User: The target is the UPF0336 protein TWT_721 from Tropheryma whipplei. Where does my 64-residue minibinder sit on it?

Target: MTQKVEFPPRHVTEEKLMEFARAVHTQNKIYHSTAAATSSGYPGLVAVPTFGAVWVGQILEYIISSDLNIDYSHIVHGEQHFLYKRPIFAGDILRPILRIKRDRAFGNARQIVLEVTLLSEGSNDDVLVMTITLIVRGKA

Starting binder: GKKLSILKVIIELPGQPTLSITAIAESGREKILANFIKVIRNKEFSEKLDELAQKYLENWKKEN

Backbone model:
């Protein structure tokens, strides 16, 4: 049984892109300067490819609030996968779609695999597909 | 005592080799974003990602 949850679209702003680029210490000017990005032929400021991480917190808070059977005090972020369909730029309006791909007990642990697809608002084209693997272990 | 686990980050940019990094991370929901940021700030990973991203973006620009 596939569960899908749609989240409100988020505007990708220059301020947020620059903030993230500084936080992860990237050097390429196309992530830090709109002028540099447009001079290089891009439609606007370019997101660092790890920028999809800004959606992970929202998704986790949703999962935590919606599943009372999960003891999140023992949760681990086991894997984060980014599959780009196209670059993200300032001005994009991206709508997240969450699917729970797997929720399975394994020994004294629980594996939860989430798929988050960012769609371009309007066209509904896929922009980024993220897979988030969470491991919830029993107390030692 | 703190529990340790493994975090793997994988990035696929069309037309480029898959890039990944695996690191030791602390467990607990409050650590998830911080662990992720710490892992992706690794110097060697960041430099390789910048290299692959530049190639990906240049190819995208030619096609679009």

Advisor: The binder's first strand pairs with the target strand running from Ile75 to Tyr84. Its first helix covers target residues including Ala53, Leu60 and Phe82, and its second reaches target Tyr42, Pro49 and Pro87. All structures and effects on binding here are computed predictions, not measurements.

User: Each round makes substitutions in the parent, the best binder so far. Is predicted binding stronger or weaker with Ser27Trp?

Advisor: Neither; about equal, so the parent stays. Binder Ser27, in a loop, only grazes the target. Tryptophan rests against target His74, Val76 and Arg137, but the added contact brings no clear benefit.

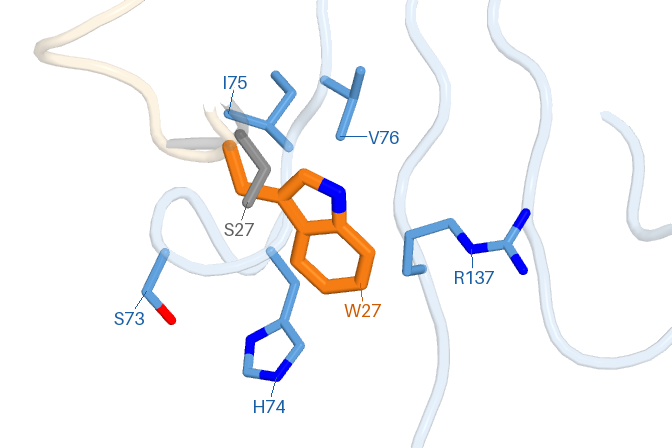
Ser27Trp near target His74, Val76 and Arg137, with the old side chain gray, the new one orange and target residues blue. Throughout, dashed lines are the polar contacts of just the one model drawn; a bond that most other predictions lack is treated as absent in the text.

User: Will Ser27Val let the binder engage the target more strongly?

Advisor: Yes, slightly, in the prediction, and this becomes the parent. Valine settles against target His74 and Val76. A compact, branched side chain may fit this strand surface better than polar serine or bulky tryptophan.

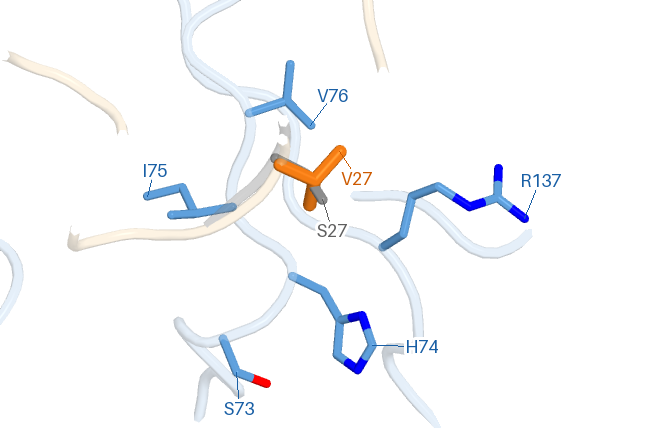
Ser27Val beside target His74, Ile75 and Val76.

User: Is Ile32Gly tolerated without loss of affinity?

Advisor: Yes, predicted affinity is about unchanged, and the parent stays. Binder Ile32, in the first helix, touches target Leu60, Ile75 and His77, while glycine makes no lasting contact. The contacts don't explain why that loss costs so little.

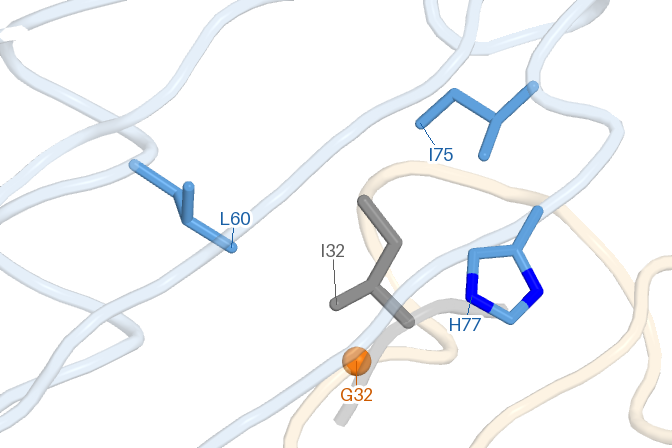
Ile32Gly with target Leu60, Ile75 and His77.

User: With Lys8His, Ile10Asn and Arg29Met, is this a worse binder than the parent?

Advisor: Yes, it is predicted to bind slightly worse, and is dropped. Binder positions 8 and 10 keep their backbone pairing, Asn10 trades packing against target Glu79 for a hydrogen bond, and Met29 adds target Ile75. Binder Val9 loses target Phe82, but no single substitution can be blamed.

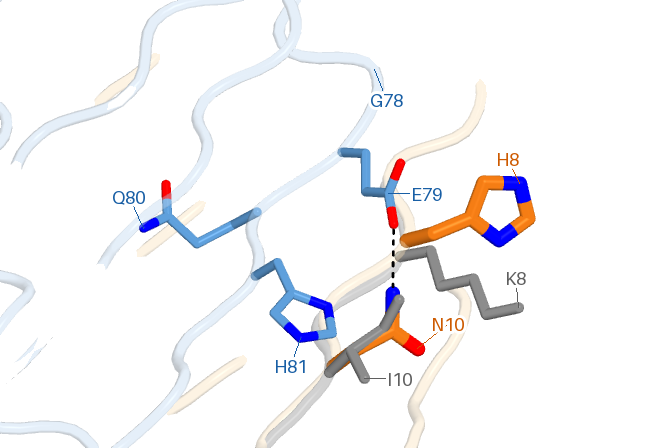
Ile10Asn and Lys8His along target Gly78 to His81.

User: Tell me what Leu7Phe, Leu13Asp and Arg29Ile do to affinity.

Advisor: They lower predicted affinity sharply, so the parent stays. Binder position 7 lets go of target His77 and Glu79, and position 13 of target Pro49 and Tyr84. Ile29 still meets target Ile64 and Tyr72, but the binder shifts and its Lys8 loses strand pairing. Putting a charge in Leu13's nonpolar setting is one plausible cause.

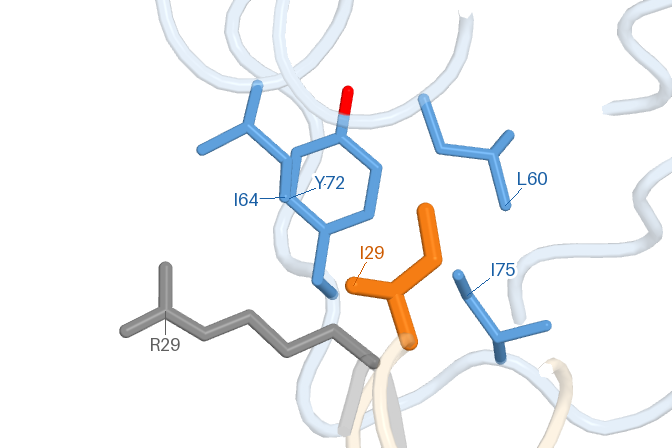
Arg29Ile among target Leu60, Ile64, Tyr72 and Ile75.

User: Do Ile6Asn, Ser46Val and Leu57Val disrupt association with the target?

Advisor: No, modelled association is essentially unaffected, and the parent stays. Binder position 6 remains peripheral. In the second helix, Val46 picks up target Thr26, while Val57 keeps target Tyr42 and exchanges target Val46 and Pro87 for Ile30, Ser40 and Gly41. Gains and losses may cancel.

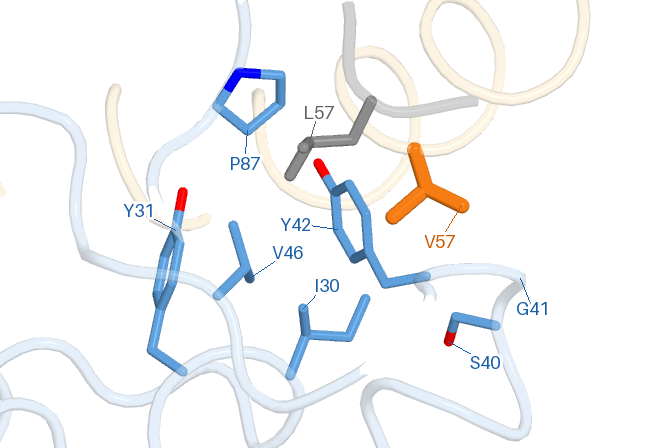
Leu57Val with target Ile30, Tyr42, Val46 and Pro87.

User: Stronger or weaker with Val9Ile, Ile10Gln and Asp50Asn?

Advisor: Neither; predicted binding is about equal, so none is kept. Binder Ile9 only brushes target Phe82, and Gln10 gives up packing against target Glu79. However, position 10 retains its backbone hydrogen bonds and Asn50 still bonds to target Thr26, which may be enough.

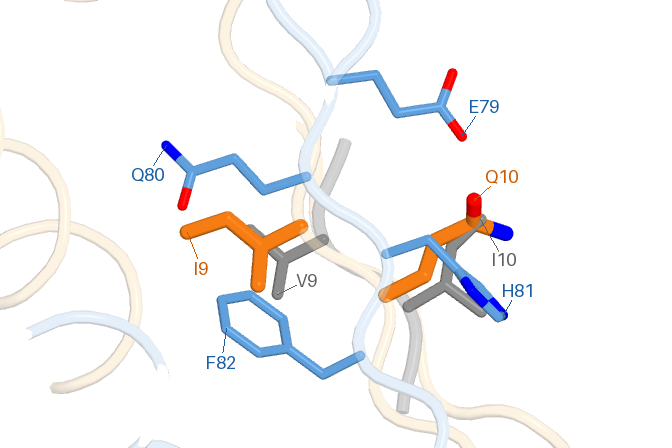
Ile10Gln and Val9Ile opposite target Glu79 to Phe82.

User: Will Val9Ser, Ile11Gln and Leu33Tyr make the binder engage more strongly?

Advisor: No, far less strongly by prediction, and they are discarded. Binder Val9 and Ile11 both lie against target Phe82, and their polar replacements hold no contact. The binder moves, with Tyr33 now against target Val56, Gly57 and Leu60. Losing nonpolar cover for that aromatic ring probably unsettles the strand.

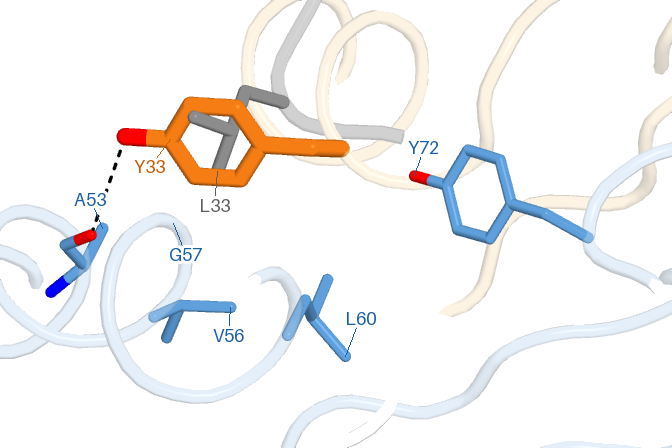
Leu33Tyr near target Ala53, Val56, Gly57 and Leu60.

User: Are Ile10Leu, Leu33Tyr and Arg41Ser tolerated?

Advisor: Yes, with computed affinity about unchanged; the parent stays. Binder Leu10 reproduces isoleucine's contacts, Tyr33 merely skims the target, and Ser41 keeps target Val24 while losing Ala23 and His25. Since Tyr33 is tolerated here, suspicion for the previous round falls on the polar strand substitutions.

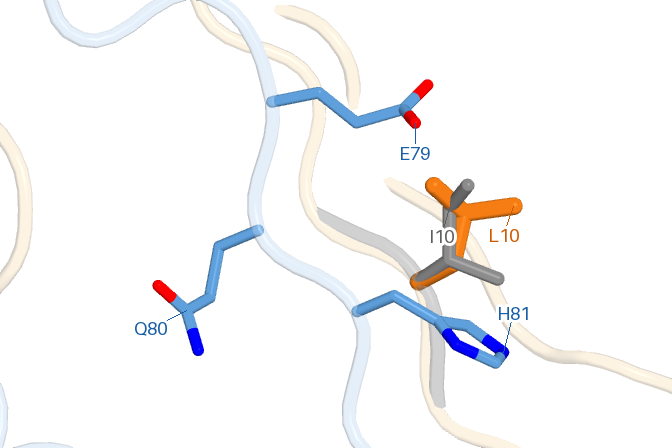
Ile10Leu beside target Glu79, Gln80 and His81.

User: Is the binder worse than the parent after Lys3Glu, Ser5Gly and Ser46Val?

Advisor: No, it is predicted to bind better, and becomes the parent. Binder Lys3 has no stable partner, whereas Glu3 hydrogen-bonds to target His74 and forms a salt bridge with Arg137. Gly5 eases off target Val76, and binder Val46 meets target Thr26. The charge pairing looks favorable, but this round cannot divide the credit.

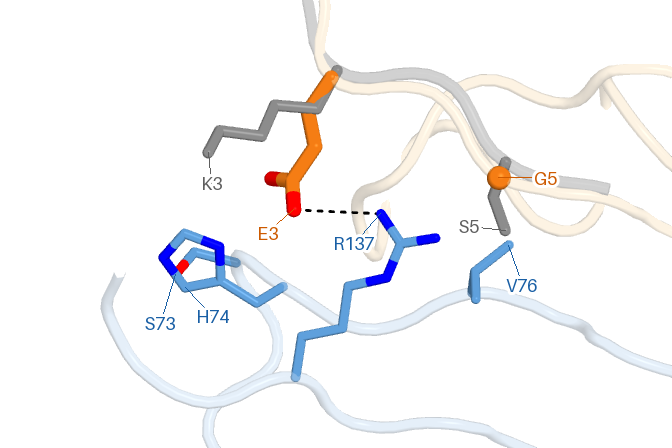
Lys3Glu and Ser5Gly near target His74, Val76 and Arg137.

User: What do Leu33Tyr, Ile37Met and Arg41Ser do to affinity?

Advisor: They lower it in the prediction, so the parent stays. In the binder's first helix, Tyr33 exchanges target Val56 and Gly57 for Ala53, Met37 leans on target Phe20, and Ser41 loses the hydrogen bond to target His25. Tyr33 and Ser41 are tolerated together earlier, which suggests Met37, though the parent differs too.

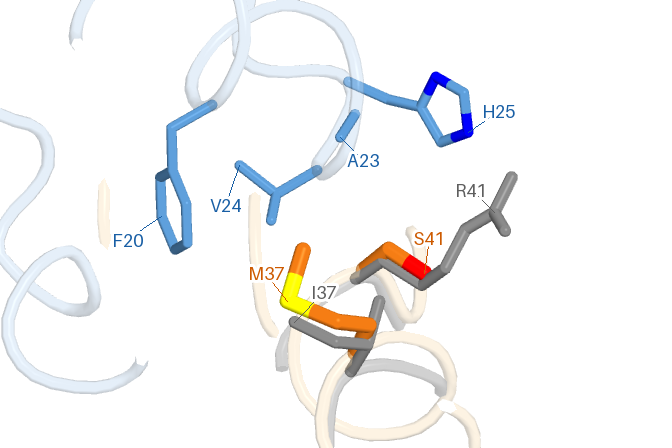
Arg41Ser and Ile37Met with target Phe20, Ala23, Val24 and His25.

User: Do Ile11Asn, Pro14Met and Ile32Arg disrupt association?

Advisor: Yes, modelled association is severely disrupted, and none is kept. Binder positions 11 and 14 lose target Phe82 and Tyr84, and the binder is displaced. Arg32 leaves isoleucine's site by target Leu60 and ends up near the like-charged target Arg137. Polar groups at two nonpolar sites may both contribute.

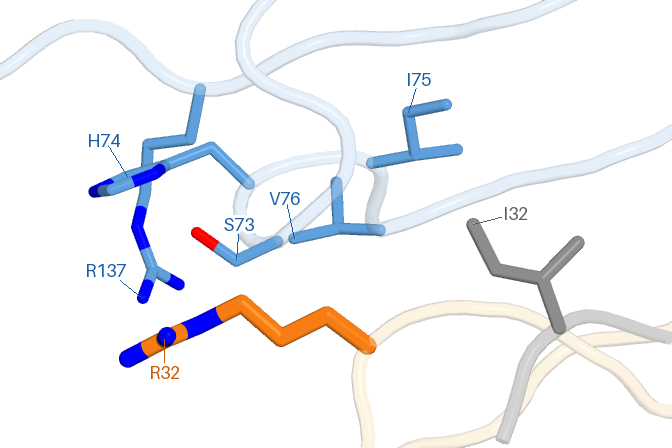
Ile32Arg near target His74, Val76 and Arg137, with the old binder laid onto the new pose.

User: Pick the word for binding with Glu3Arg, Ile10Lys and Arg41Ser: stronger or weaker?

Advisor: Neither; it is expected to be about equal, and the parent stays. Binder Arg3 still bonds to target His74 but faces Arg137 with a like charge, while Lys10 gains a salt bridge to target Glu79. Ser41 largely withdraws from target Val24 and His25. One salt bridge may replace another, or Glu3's may matter less than it appears.

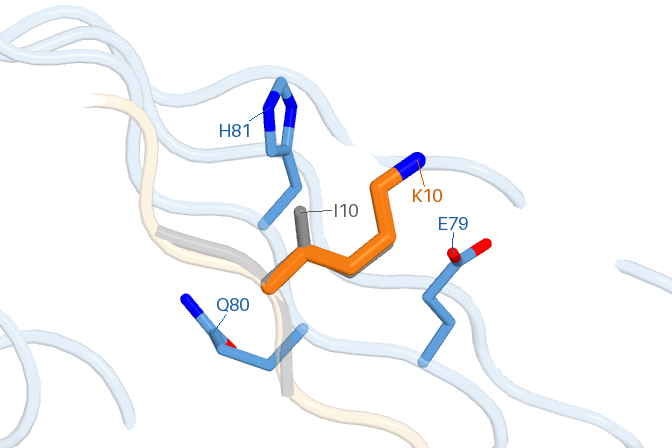
Ile10Lys beside target Glu79, Gln80 and His81.

User: Will Ile11Val, Ile32Leu and Phe36Leu strengthen engagement?

Advisor: Yes, slightly, as modelled, making this the parent. Binder Val11 keeps target Phe82, and Leu32 adds target Val76 to isoleucine's contacts. Leu36 releases target Phe82 but holds Ala53, Val56, His77 and Gln80. All three stay hydrophobic, so together they may refine the fit.

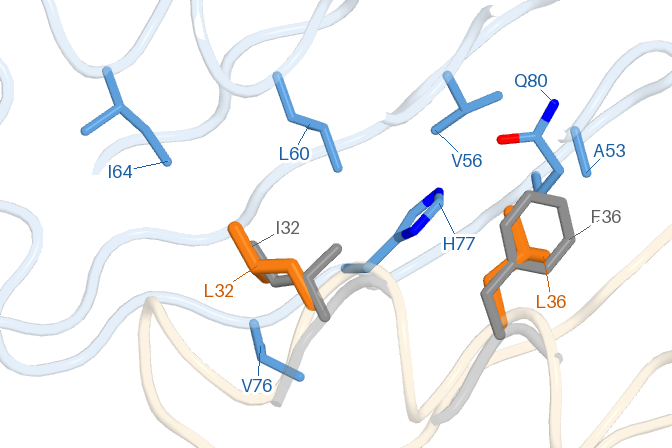
Phe36Leu and Ile32Leu among target Ala53, Val56, Leu60 and His77.

User: Can the binder take Glu12Thr, Arg41Ser and Val46Ser without losing affinity?

Advisor: Yes, predicted affinity holds level, and the parent stays. Binder Thr12 preserves glutamate's strand pairing and its contacts with target His81 and Leu83, so the charge seems dispensable. The two serines replace packing with hydrogen bonds to the target backbone at Ala23 and Val24.

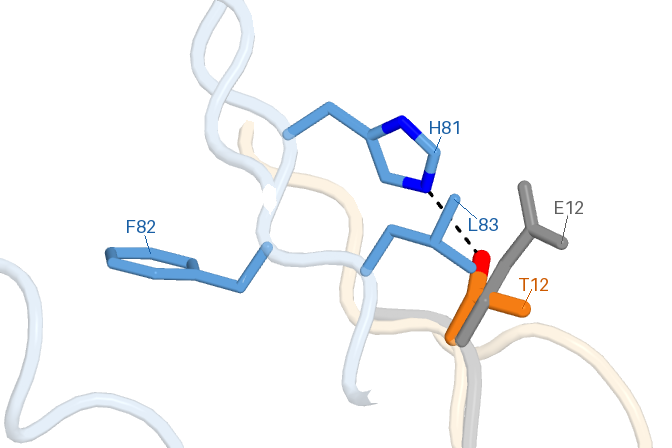
Glu12Thr opposite target His81, Phe82 and Leu83.

User: Does Tyr56Phe make a worse binder than the parent?

Advisor: No, it is predicted to bind about the same, and is not carried forward. Either ring on the second helix lies against target Arg86 and Pro87, and phenylalanine also reaches Tyr84. The hydroxyl appears unnecessary.

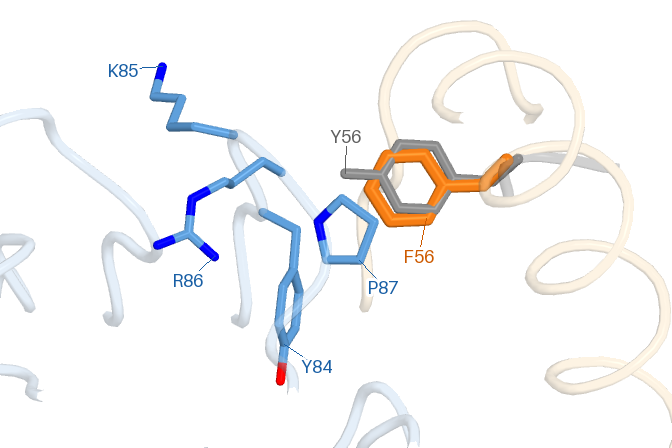
Tyr56Phe with target Tyr84, Arg86 and Pro87.

User: Tell me how Leu7Lys, Leu33Ser and Asp50Ile affect affinity.

Advisor: They lower predicted affinity, so the parent stays. Binder Lys7 makes a backbone bond to target Gly78 but loses leucine's packing against His77 and Glu79. Ser33 touches target Val56 instead of Gly57, and Ile50 swaps hydrogen bonds to target Asn28 and Tyr31 for packing against Thr26 and Tyr31. Binder Glu3 also loses both partners, so the cost may be spread out.

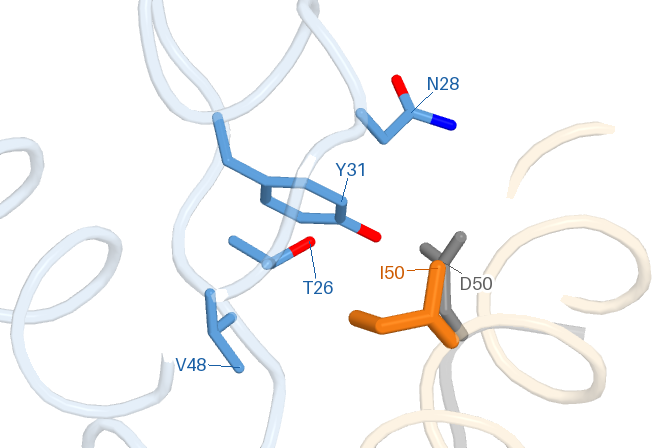
Asp50Ile near target Thr26, Asn28 and Tyr31.

User: Which design ranks best overall?

Advisor: The one carrying Lys3Glu, Ser5Gly, Ile11Val, Ser27Val, Ile32Leu, Phe36Leu and Ser46Val. It is predicted to bind far better than the start, with a confidently modelled interface.

Final binder: GKELGILKVIVELPGQPTLSITAIAEVGREKLLANLIKVIRNKEFVEKLDELAQKYLENWKKEN

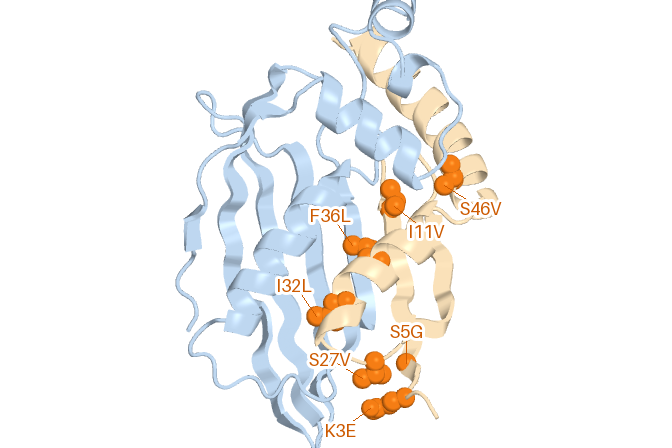
The final complex, with the target pale blue, the binder pale orange and side chains that differ from the start as orange spheres.

User: What does this target want from a binder?

Advisor: The predictions favor a strand whose positions 8, 10 and 12 pair with the target backbone from Gly78 to Tyr84. Side chains can vary at 10 and 12, presumably because the backbone does the pairing. Small hydrophobic residues suit binder positions 9 and 11, over target Phe82, with leucine at 7 and 13 and proline at 14.

They also favor valine at binder position 27 and, as a group with Val11, leucines at 32 and 36 facing target Leu60 and Val56. Binder Glu3, Gly5 and Val46 likewise help as a set. On the second helix, either tyrosine or phenylalanine serves at 56, while Leu57 and the unvaried Trp60 cover target Tyr42 and Pro87.

The main thing to avoid is a polar or charged side chain at binder positions 9, 11 or 13. Every variant that shifts the binder and sharply lowers predicted affinity carries at least one, though always alongside other substitutions.